# Reading a minibinder's interface with glutamate 5-kinase

The target is glutamate 5-kinase from Pseudomonas.

Target sequence: MTRRLGPATTKPPAAGAGSSTKSEVSVRDEMQAIFGQMFDSVFSESVTSFAGEYPGPGVFDPVTETTTSQPVRYSGRGVFHNYEANRIDGINILVGDIQLIALINEVSDQPAVGHELSTTDVVPILGGPLAGYRIVRVGGDPAGVHHDLQLRKA

Starting binder: DSEDLIERILEILRELIKKIDSPEVLQKVFSIVDPLFDGIELLEEGGEGVSDDDLDEAFEDIESELEELLKAVSKNQSR

The predicted pose of the binder on its target:
């Protein structure tokens, strides 16, 4: 074995007894699997696919002496939801802001403030596609299971 | 112990996802399990500043809240 990182096996071979020591790391993975199954089955009609977009890195053309960029696009799916009225303060959360709950392993890039989001399918709470919305806040959980994105119409 | 409690929590979640049919209930589930993620990080760091009994109590509270939610969701469907 060329990889002796097995622990430099400084630890005793109580592998059978220590097999459960990694349960904390596997809990995140298992929760993502559990919620992913829910998105595929019970929630499948509430889940909507979306596209995100932001400007890519600039590319300098030394011939024209101009910098241009191409948009970067990514995809995901999630549940779009209205904020409750008692949370809308007109400062941090505005009327018409939308919450998007998505699983981190299902979004193909890292969402960030300023990214534009859209859908082609109908978003149930809107009765039509989402268009012209931008991310104004990126949240989630410390274990890395889900994104909690606040969207605002631009 | 904590590992047993965590496994019981996951078992309740597996039952809940079969019955959750609204975004409001989904948000409630994330609210209930949010402290679980903090508790797992403390276990990985060795639990400095938090007793094992306090951590077990936090996991028991999470388990109890999920059981109550499961019962509530199940009652609506049993009719």
């Amino acid at each position: 074995m060329t990889r002796r990182l097995g622990p430099a096996t400084t630890k005793p071979p109580a592998a059978g007894a220590g097999s459960s020591t990694k349960s904390e790391v596997s809990v995140r993975d298992e929760m993502q699997a559990i919620f992913g199954q829910m998105f595929d089955s019970v929630f499948s009609e509430s889940v909507t696919s979306f596209a995100g977009e932001y400007p890519g890195p600039g590319v300098f053309d030394p011939v024209t002496e101009t910098t241009t960029s191409q948009p970067v696009r990514y995809s995901g799916r999630g549940v779009f939801h209205n904020y409750e009225a008692n949370r809308i303060d007109g400062i941090n959360i505005l009327v018409g802001d939308i919450q998007l709950i998505a699983l981190i392993n299902e979004v193909s890039d890292q969402p960030a403030v300023g990214h534009e989001l859209s859908t082609t399918d109908v978003v149930p709470i809107l009765g039509g596609p989402l268009a012209g919305y931008r991310i104004v806040r990126v949240g989630g959980d410390p274990a890395g299971v889900h994104h909690d994105l606040q969207l605002r119409k631009a | 112990d904590s590992e047993d409690l965590i496994e019981r929590i996951l078992e309740i979640l597996r039952e809940l996802i079969k019955k959750i049919d609204s975004p409001e209930v989904l948000q409630k589930v994330f609210s209930i399990v949010d402290p679980l993620f903090d508790g797992i990080e403390l276990l990985e760091e060795g639990g400095e500043g938090v007793s094992d009994d306090d951590l077990d109590e936090a996991f028991e509270d999470i388990e109890s809240e999920l059981e109550e939610l499961l019962k509530a969701v199940s009652k609506n469907q049993s009719r």

All structures and binding outcomes here are computed predictions, and none comes from an assay.

## The binder's first two helices

What happens if the binder takes Leu13Met in its first helix and Glu44Arg in its second? The variant underperforms in silico against the reference, meaning the best design so far, here the starting one. Met13 keeps target Ile34 but trades Met31 for Phe35, while Arg44 forms a salt bridge with target Glu24. An attractive new charge pair is evidently no guarantee.

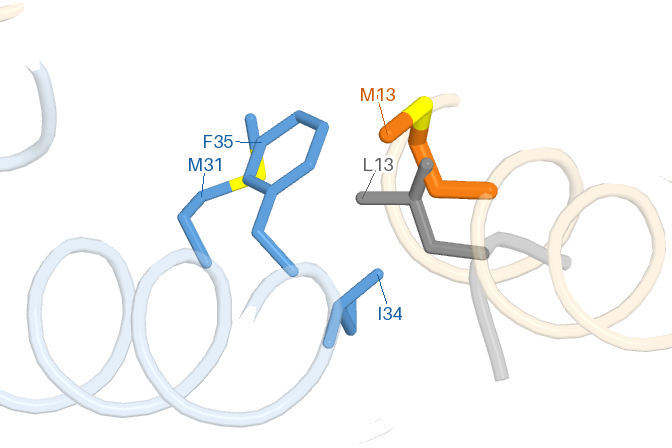
Leu13Met beside target Met31, Ile34 and Phe35, with the old side chain gray, the new one orange and target residues blue. These views use one predicted model apiece and draw its polar contacts as dashes; the text goes by what most predictions agree on, which may be fewer bonds.

How does Leu10Tyr fare alongside Glu24Asp? The pair is predicted to destabilize the complex severely, and no reliable pose emerges. Binder Leu10 lies against target Val27 and Met31, whereas binder Glu24 only grazes target His81. Crowding by tyrosine is plausible but unproven.

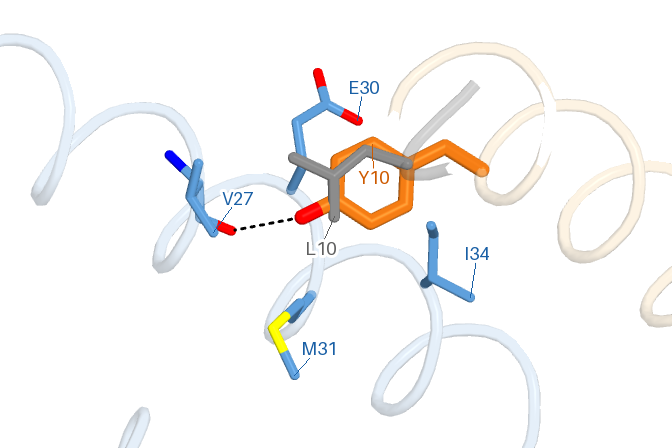
Leu10Tyr with target Val27, Glu30, Met31 and Ile34.

What about Glu7Asp in the first helix with Pro23Ile in the second? This variant outperforms the reference in silico and replaces it. Asp7 forms a salt bridge with target Lys22, where glutamate had no lasting partner. Ile23 keeps proline's contacts with target Val79 and His81 and also reaches Phe43. Either the charge pairing or the wider hydrophobic contact could be responsible.

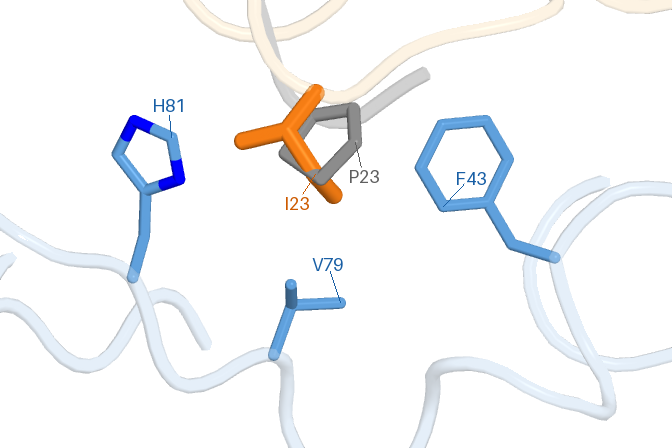
Pro23Ile with target Phe43, Val79 and His81.

## The second helix and its surroundings

What does Phe37Leu do alone? It is predicted to stabilize the complex and is carried forward. Phenylalanine lies against target Met31 and the loop from Asp141 to Val145. Leucine keeps Met31 and touches Gly144, but leans toward Glu24, Val27 and Arg28 on the target's helix. A smaller side chain may fit more easily between helix and loop.

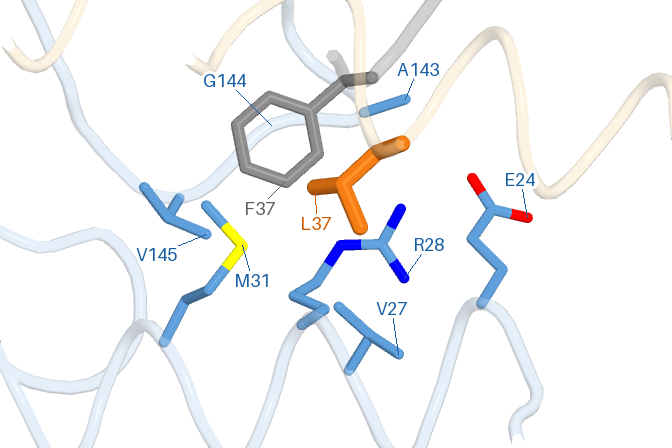
Phe37Leu with target Val27, Arg28, Met31 and Gly144.

Does it matter if two binder acids go, through Glu24Thr and Glu44Asn? Predicted stability is essentially unchanged, so the reference stays. The swaps remove like-charge encounters with target Glu84 and Glu24, respectively, and Asn44 hydrogen-bonds to the backbone of target Lys22 instead of Glu24. Those repulsions may cost little, or their relief may be offset.

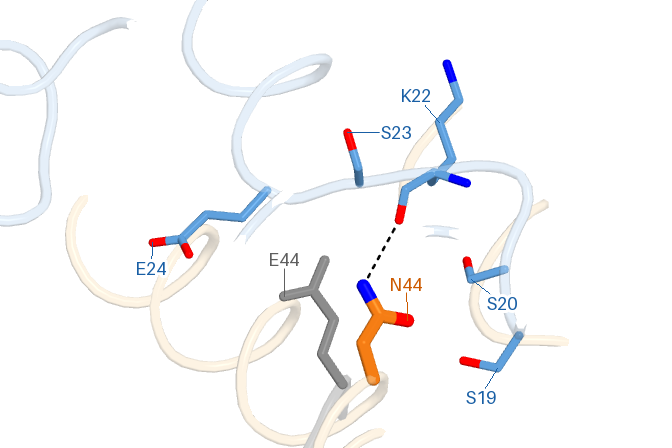
Glu44Asn with target Lys22, Ser23 and Glu24.

How do Leu10His and Val29Ser, one in each helix, compare? They underperform in silico by a wide margin. His10 gains a hydrogen bond to target Glu30, but Ser29 only brushes target Phe35, which valine rested against. Placing polar groups beside a hydrophobic surface may cost more than that bond returns.

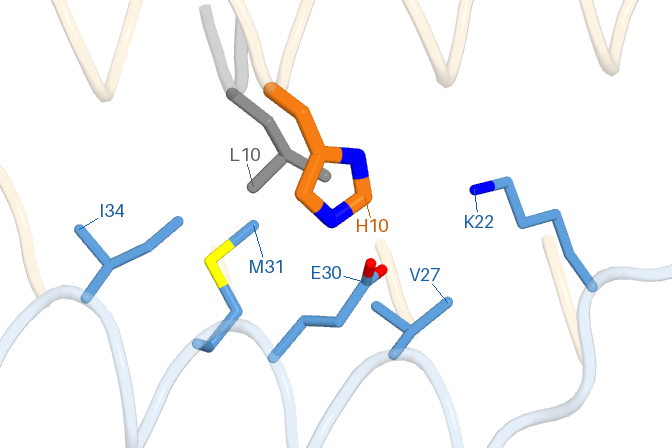
Leu10His with target Val27, Glu30, Met31 and Ile34.

And Val29Gly with Asp38Glu? These swaps are predicted to destabilize the complex. Glu38 escapes aspartate's unfavorable proximity to target Asp141, but Gly29 nearly loses target Phe35. Glycine also tends to loosen helices. Both replacements of Val29 weaken the same contact, suggesting that it matters, though neither comes alone.

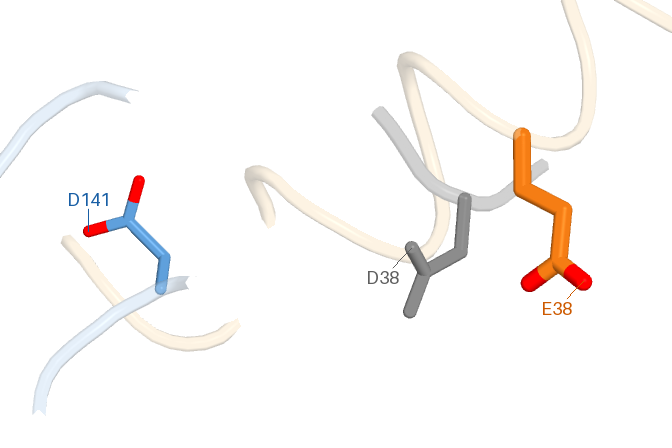
Asp38Glu with target Asp141.

## The edge by the target's N-terminal loop

What follows from Glu3Leu and Asp7Phe, early in the first helix? The variant underperforms in silico. The binder's hydrogen bonds to target Thr21 and its salt bridge to Lys22 disappear, and neither new side chain finds a steady partner. This polar loop seems to offer them little to bury against.

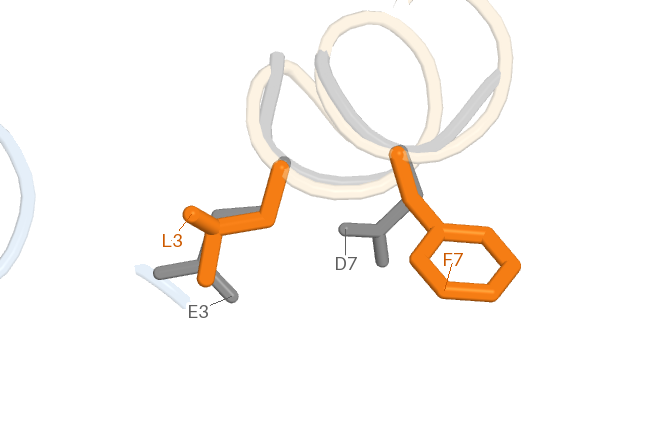
Glu3Leu and Asp7Phe, with the old binder overlaid on the new pose and no target residue near enough to draw.

How about Glu3Asp with Leu43Arg? The combination is predicted to stabilize the complex and becomes the reference. Asp3 gives up the bonds to target Thr21 and settles against Lys22. In the second helix, where Leu43 had no consistent contact, arginine hydrogen-bonds to target Ser20 and the Lys22 backbone. Its long polar side chain plausibly suits this loop, but the credit cannot be divided.

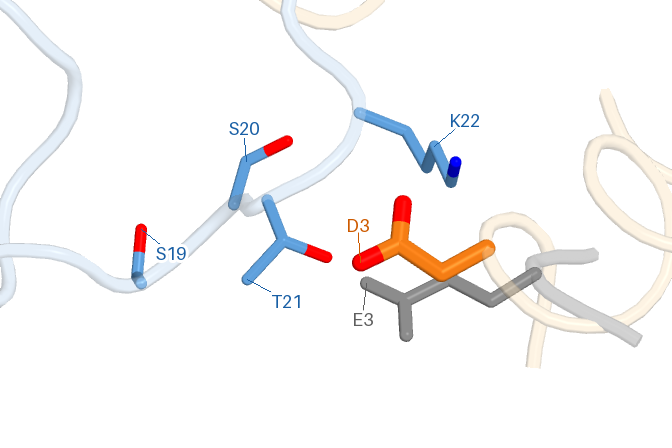
Glu3Asp with target Ser20, Thr21 and Lys22.

## The face toward the target's strands and loops

What does the second helix make of Asp34Asn? In silico it performs on a par with the reference and is not kept. Aspartate only skims target Asp141 and His146, while asparagine rests against Asp141. Removing a charge beside that acid brings no evident predicted benefit.

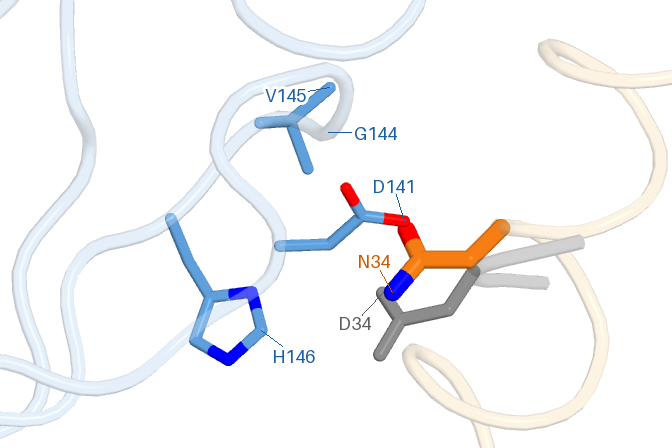
Asp34Asn with target Asp141 and His146.

And Leu37Thr, one turn along? Predicted stability holds about level, and leucine stays. Threonine keeps target Arg28 but loses Val27, Met31 and Gly144, while binder Leu13 picks up Met31. This refines the earlier lesson: shedding phenylalanine's bulk probably matters more than leucine's particular contacts.

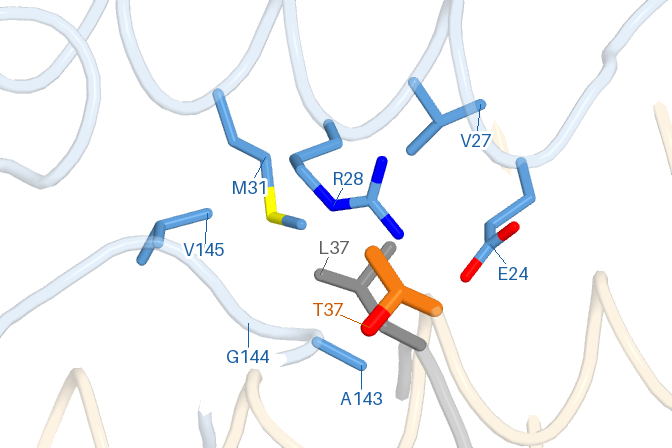
Leu37Thr with target Val27, Arg28, Met31 and Gly144.

What comes of Ser22Tyr, in the binder's connecting loop, with Gln27Tyr just beyond? A large destabilization is predicted. Tyr22 lies against target Phe43, Ser46 and Val79, where serine hardly reached Phe43. Tyr27 exchanges a hydrogen bond to target Gln99 for bonds to His146 and Asp148. Yet the pose shifts, and binder Asp3 and Ile6 lose target Lys22. The rings may gain their contacts by displacing the binder.

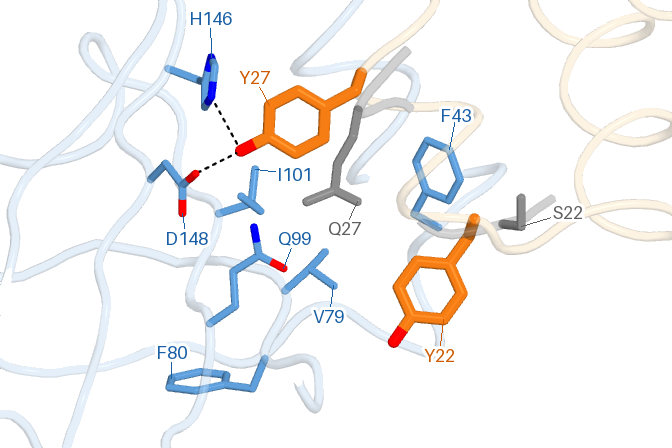
Gln27Tyr and Ser22Tyr with target Phe43, Val79, Gln99, His146 and Asp148.

## The hydrophobic core and its rim

Where do Leu13Tyr and Arg43Gly leave the design? It underperforms heavily in silico. Tyr13 keeps target Ile34 and hydrogen-bonds to the Met31 backbone, but loses Phe35, as does binder Val29. Gly43 forfeits arginine's bonds to the target loop. Either disturbed packing or that lost anchor could explain the drop.

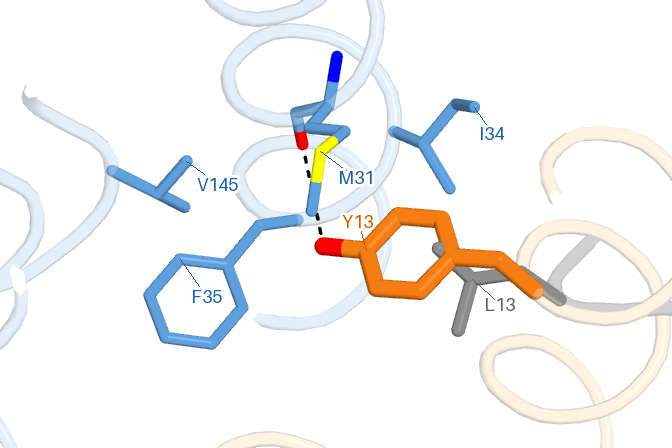
Leu13Tyr with target Met31, Ile34 and Phe35.

What if Asp3Tyr accompanies Ile23Thr? The complex is predicted to be destabilized. Tyr3 touches target Thr21 rather than Lys22, and binder Ile6 and Arg43 also lose contacts with that lysine. Thr23 retains target Val79 and His81 but misses Ile101. Both ends of the interface appear to loosen.

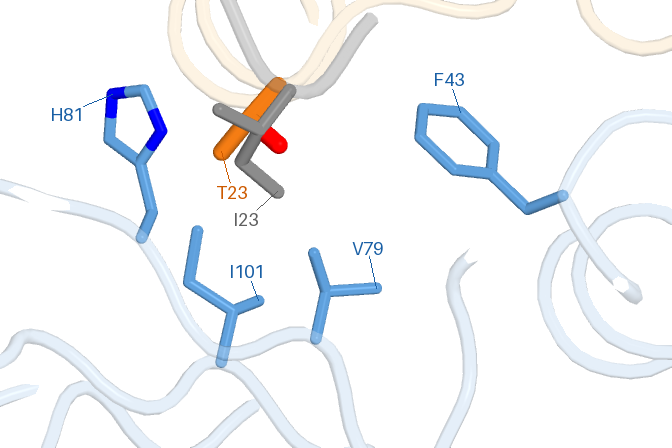
Ile23Thr with target Phe43, Val79, His81 and Ile101.

How does Leu13Phe do with Leu26Asp? The pair falls far short of the reference in silico, yielding no trustworthy pose. Binder Leu26 sits among target Phe35, Met38 and Phe43, where burying a charge should be costly. Phe13 may add crowding at target Ile34 and Phe35, since every variant replacing Leu13 underperforms, albeit always with a second swap.

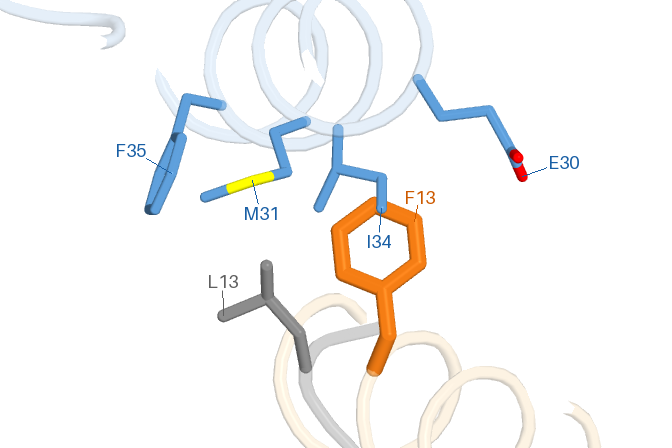
Leu13Phe, overlaid on the earlier design's pose, with target Met31, Ile34 and Phe35.

What is the effect of Phe30Thr and Glu44His in the second helix? They are predicted to destabilize the complex sharply. Thr30 keeps target Phe35 and His146 but loses the ring's reach to Ile101 and Val145. His44 abandons target Ser23 and the Glu24 backbone. Because the earlier Asn44 variant is tolerated, an underfilled pocket at position 30 is the likelier cause, though histidine may contribute.

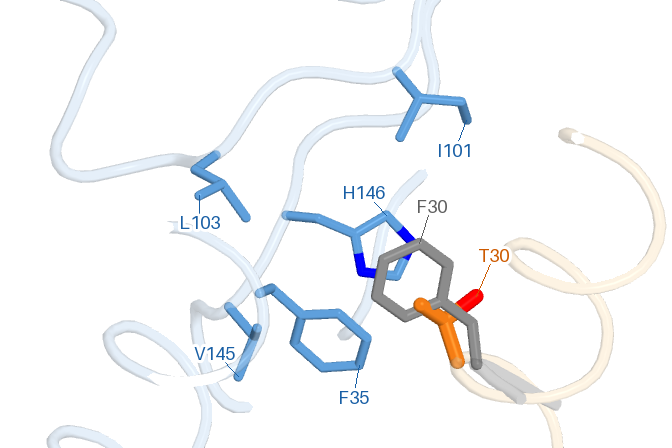
Phe30Thr with target Phe35, Ile101, Val145 and His146.

## The whole interface

The best design carries Glu3Asp, Glu7Asp, Pro23Ile, Phe37Leu and Leu43Arg. It far outperforms the start in silico, and its interface is modelled with confidence.

Final binder: DSDDLIDRILEILRELIKKIDSIEVLQKVFSIVDPLLDGIELREEGGEGVSDDDLDEAFEDIESELEELLKAVSKNQSR

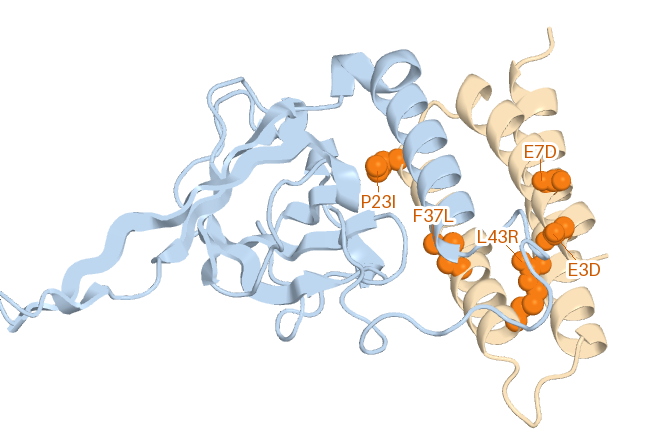
The final complex, with the target pale blue, the binder pale orange and side chains that differ from the start as orange spheres.

The predictions favor a hydrophobic core around target Met31, Ile34, Phe35, Met38 and Phe43, supplied by binder Leu13, Ile17, Leu26, Val29 and Val33. Toward the target's strands, they favor aliphatic Ile23 and aromatic Phe30, with Gln27 bonding to target Gln99. Binder position 37 prefers something smaller than phenylalanine, with leucine and threonine about equal.

At the rim, they favor polar partners: binder Asp3, Asp7 and Arg43 for the target loop from Ser20 to Lys22. Binder Arg14, never varied, pairs with target Glu30. Relieving like-charge contacts brings no clear gain in these variants.

Most swaps come in pairs, so the cautions are inferences. The predictions argue against rings at binder positions 10 and 13, paired tyrosines at 22 and 27, hydrophobic replacements at 3 and 7, and small or charged side chains at 26, 29 and 30.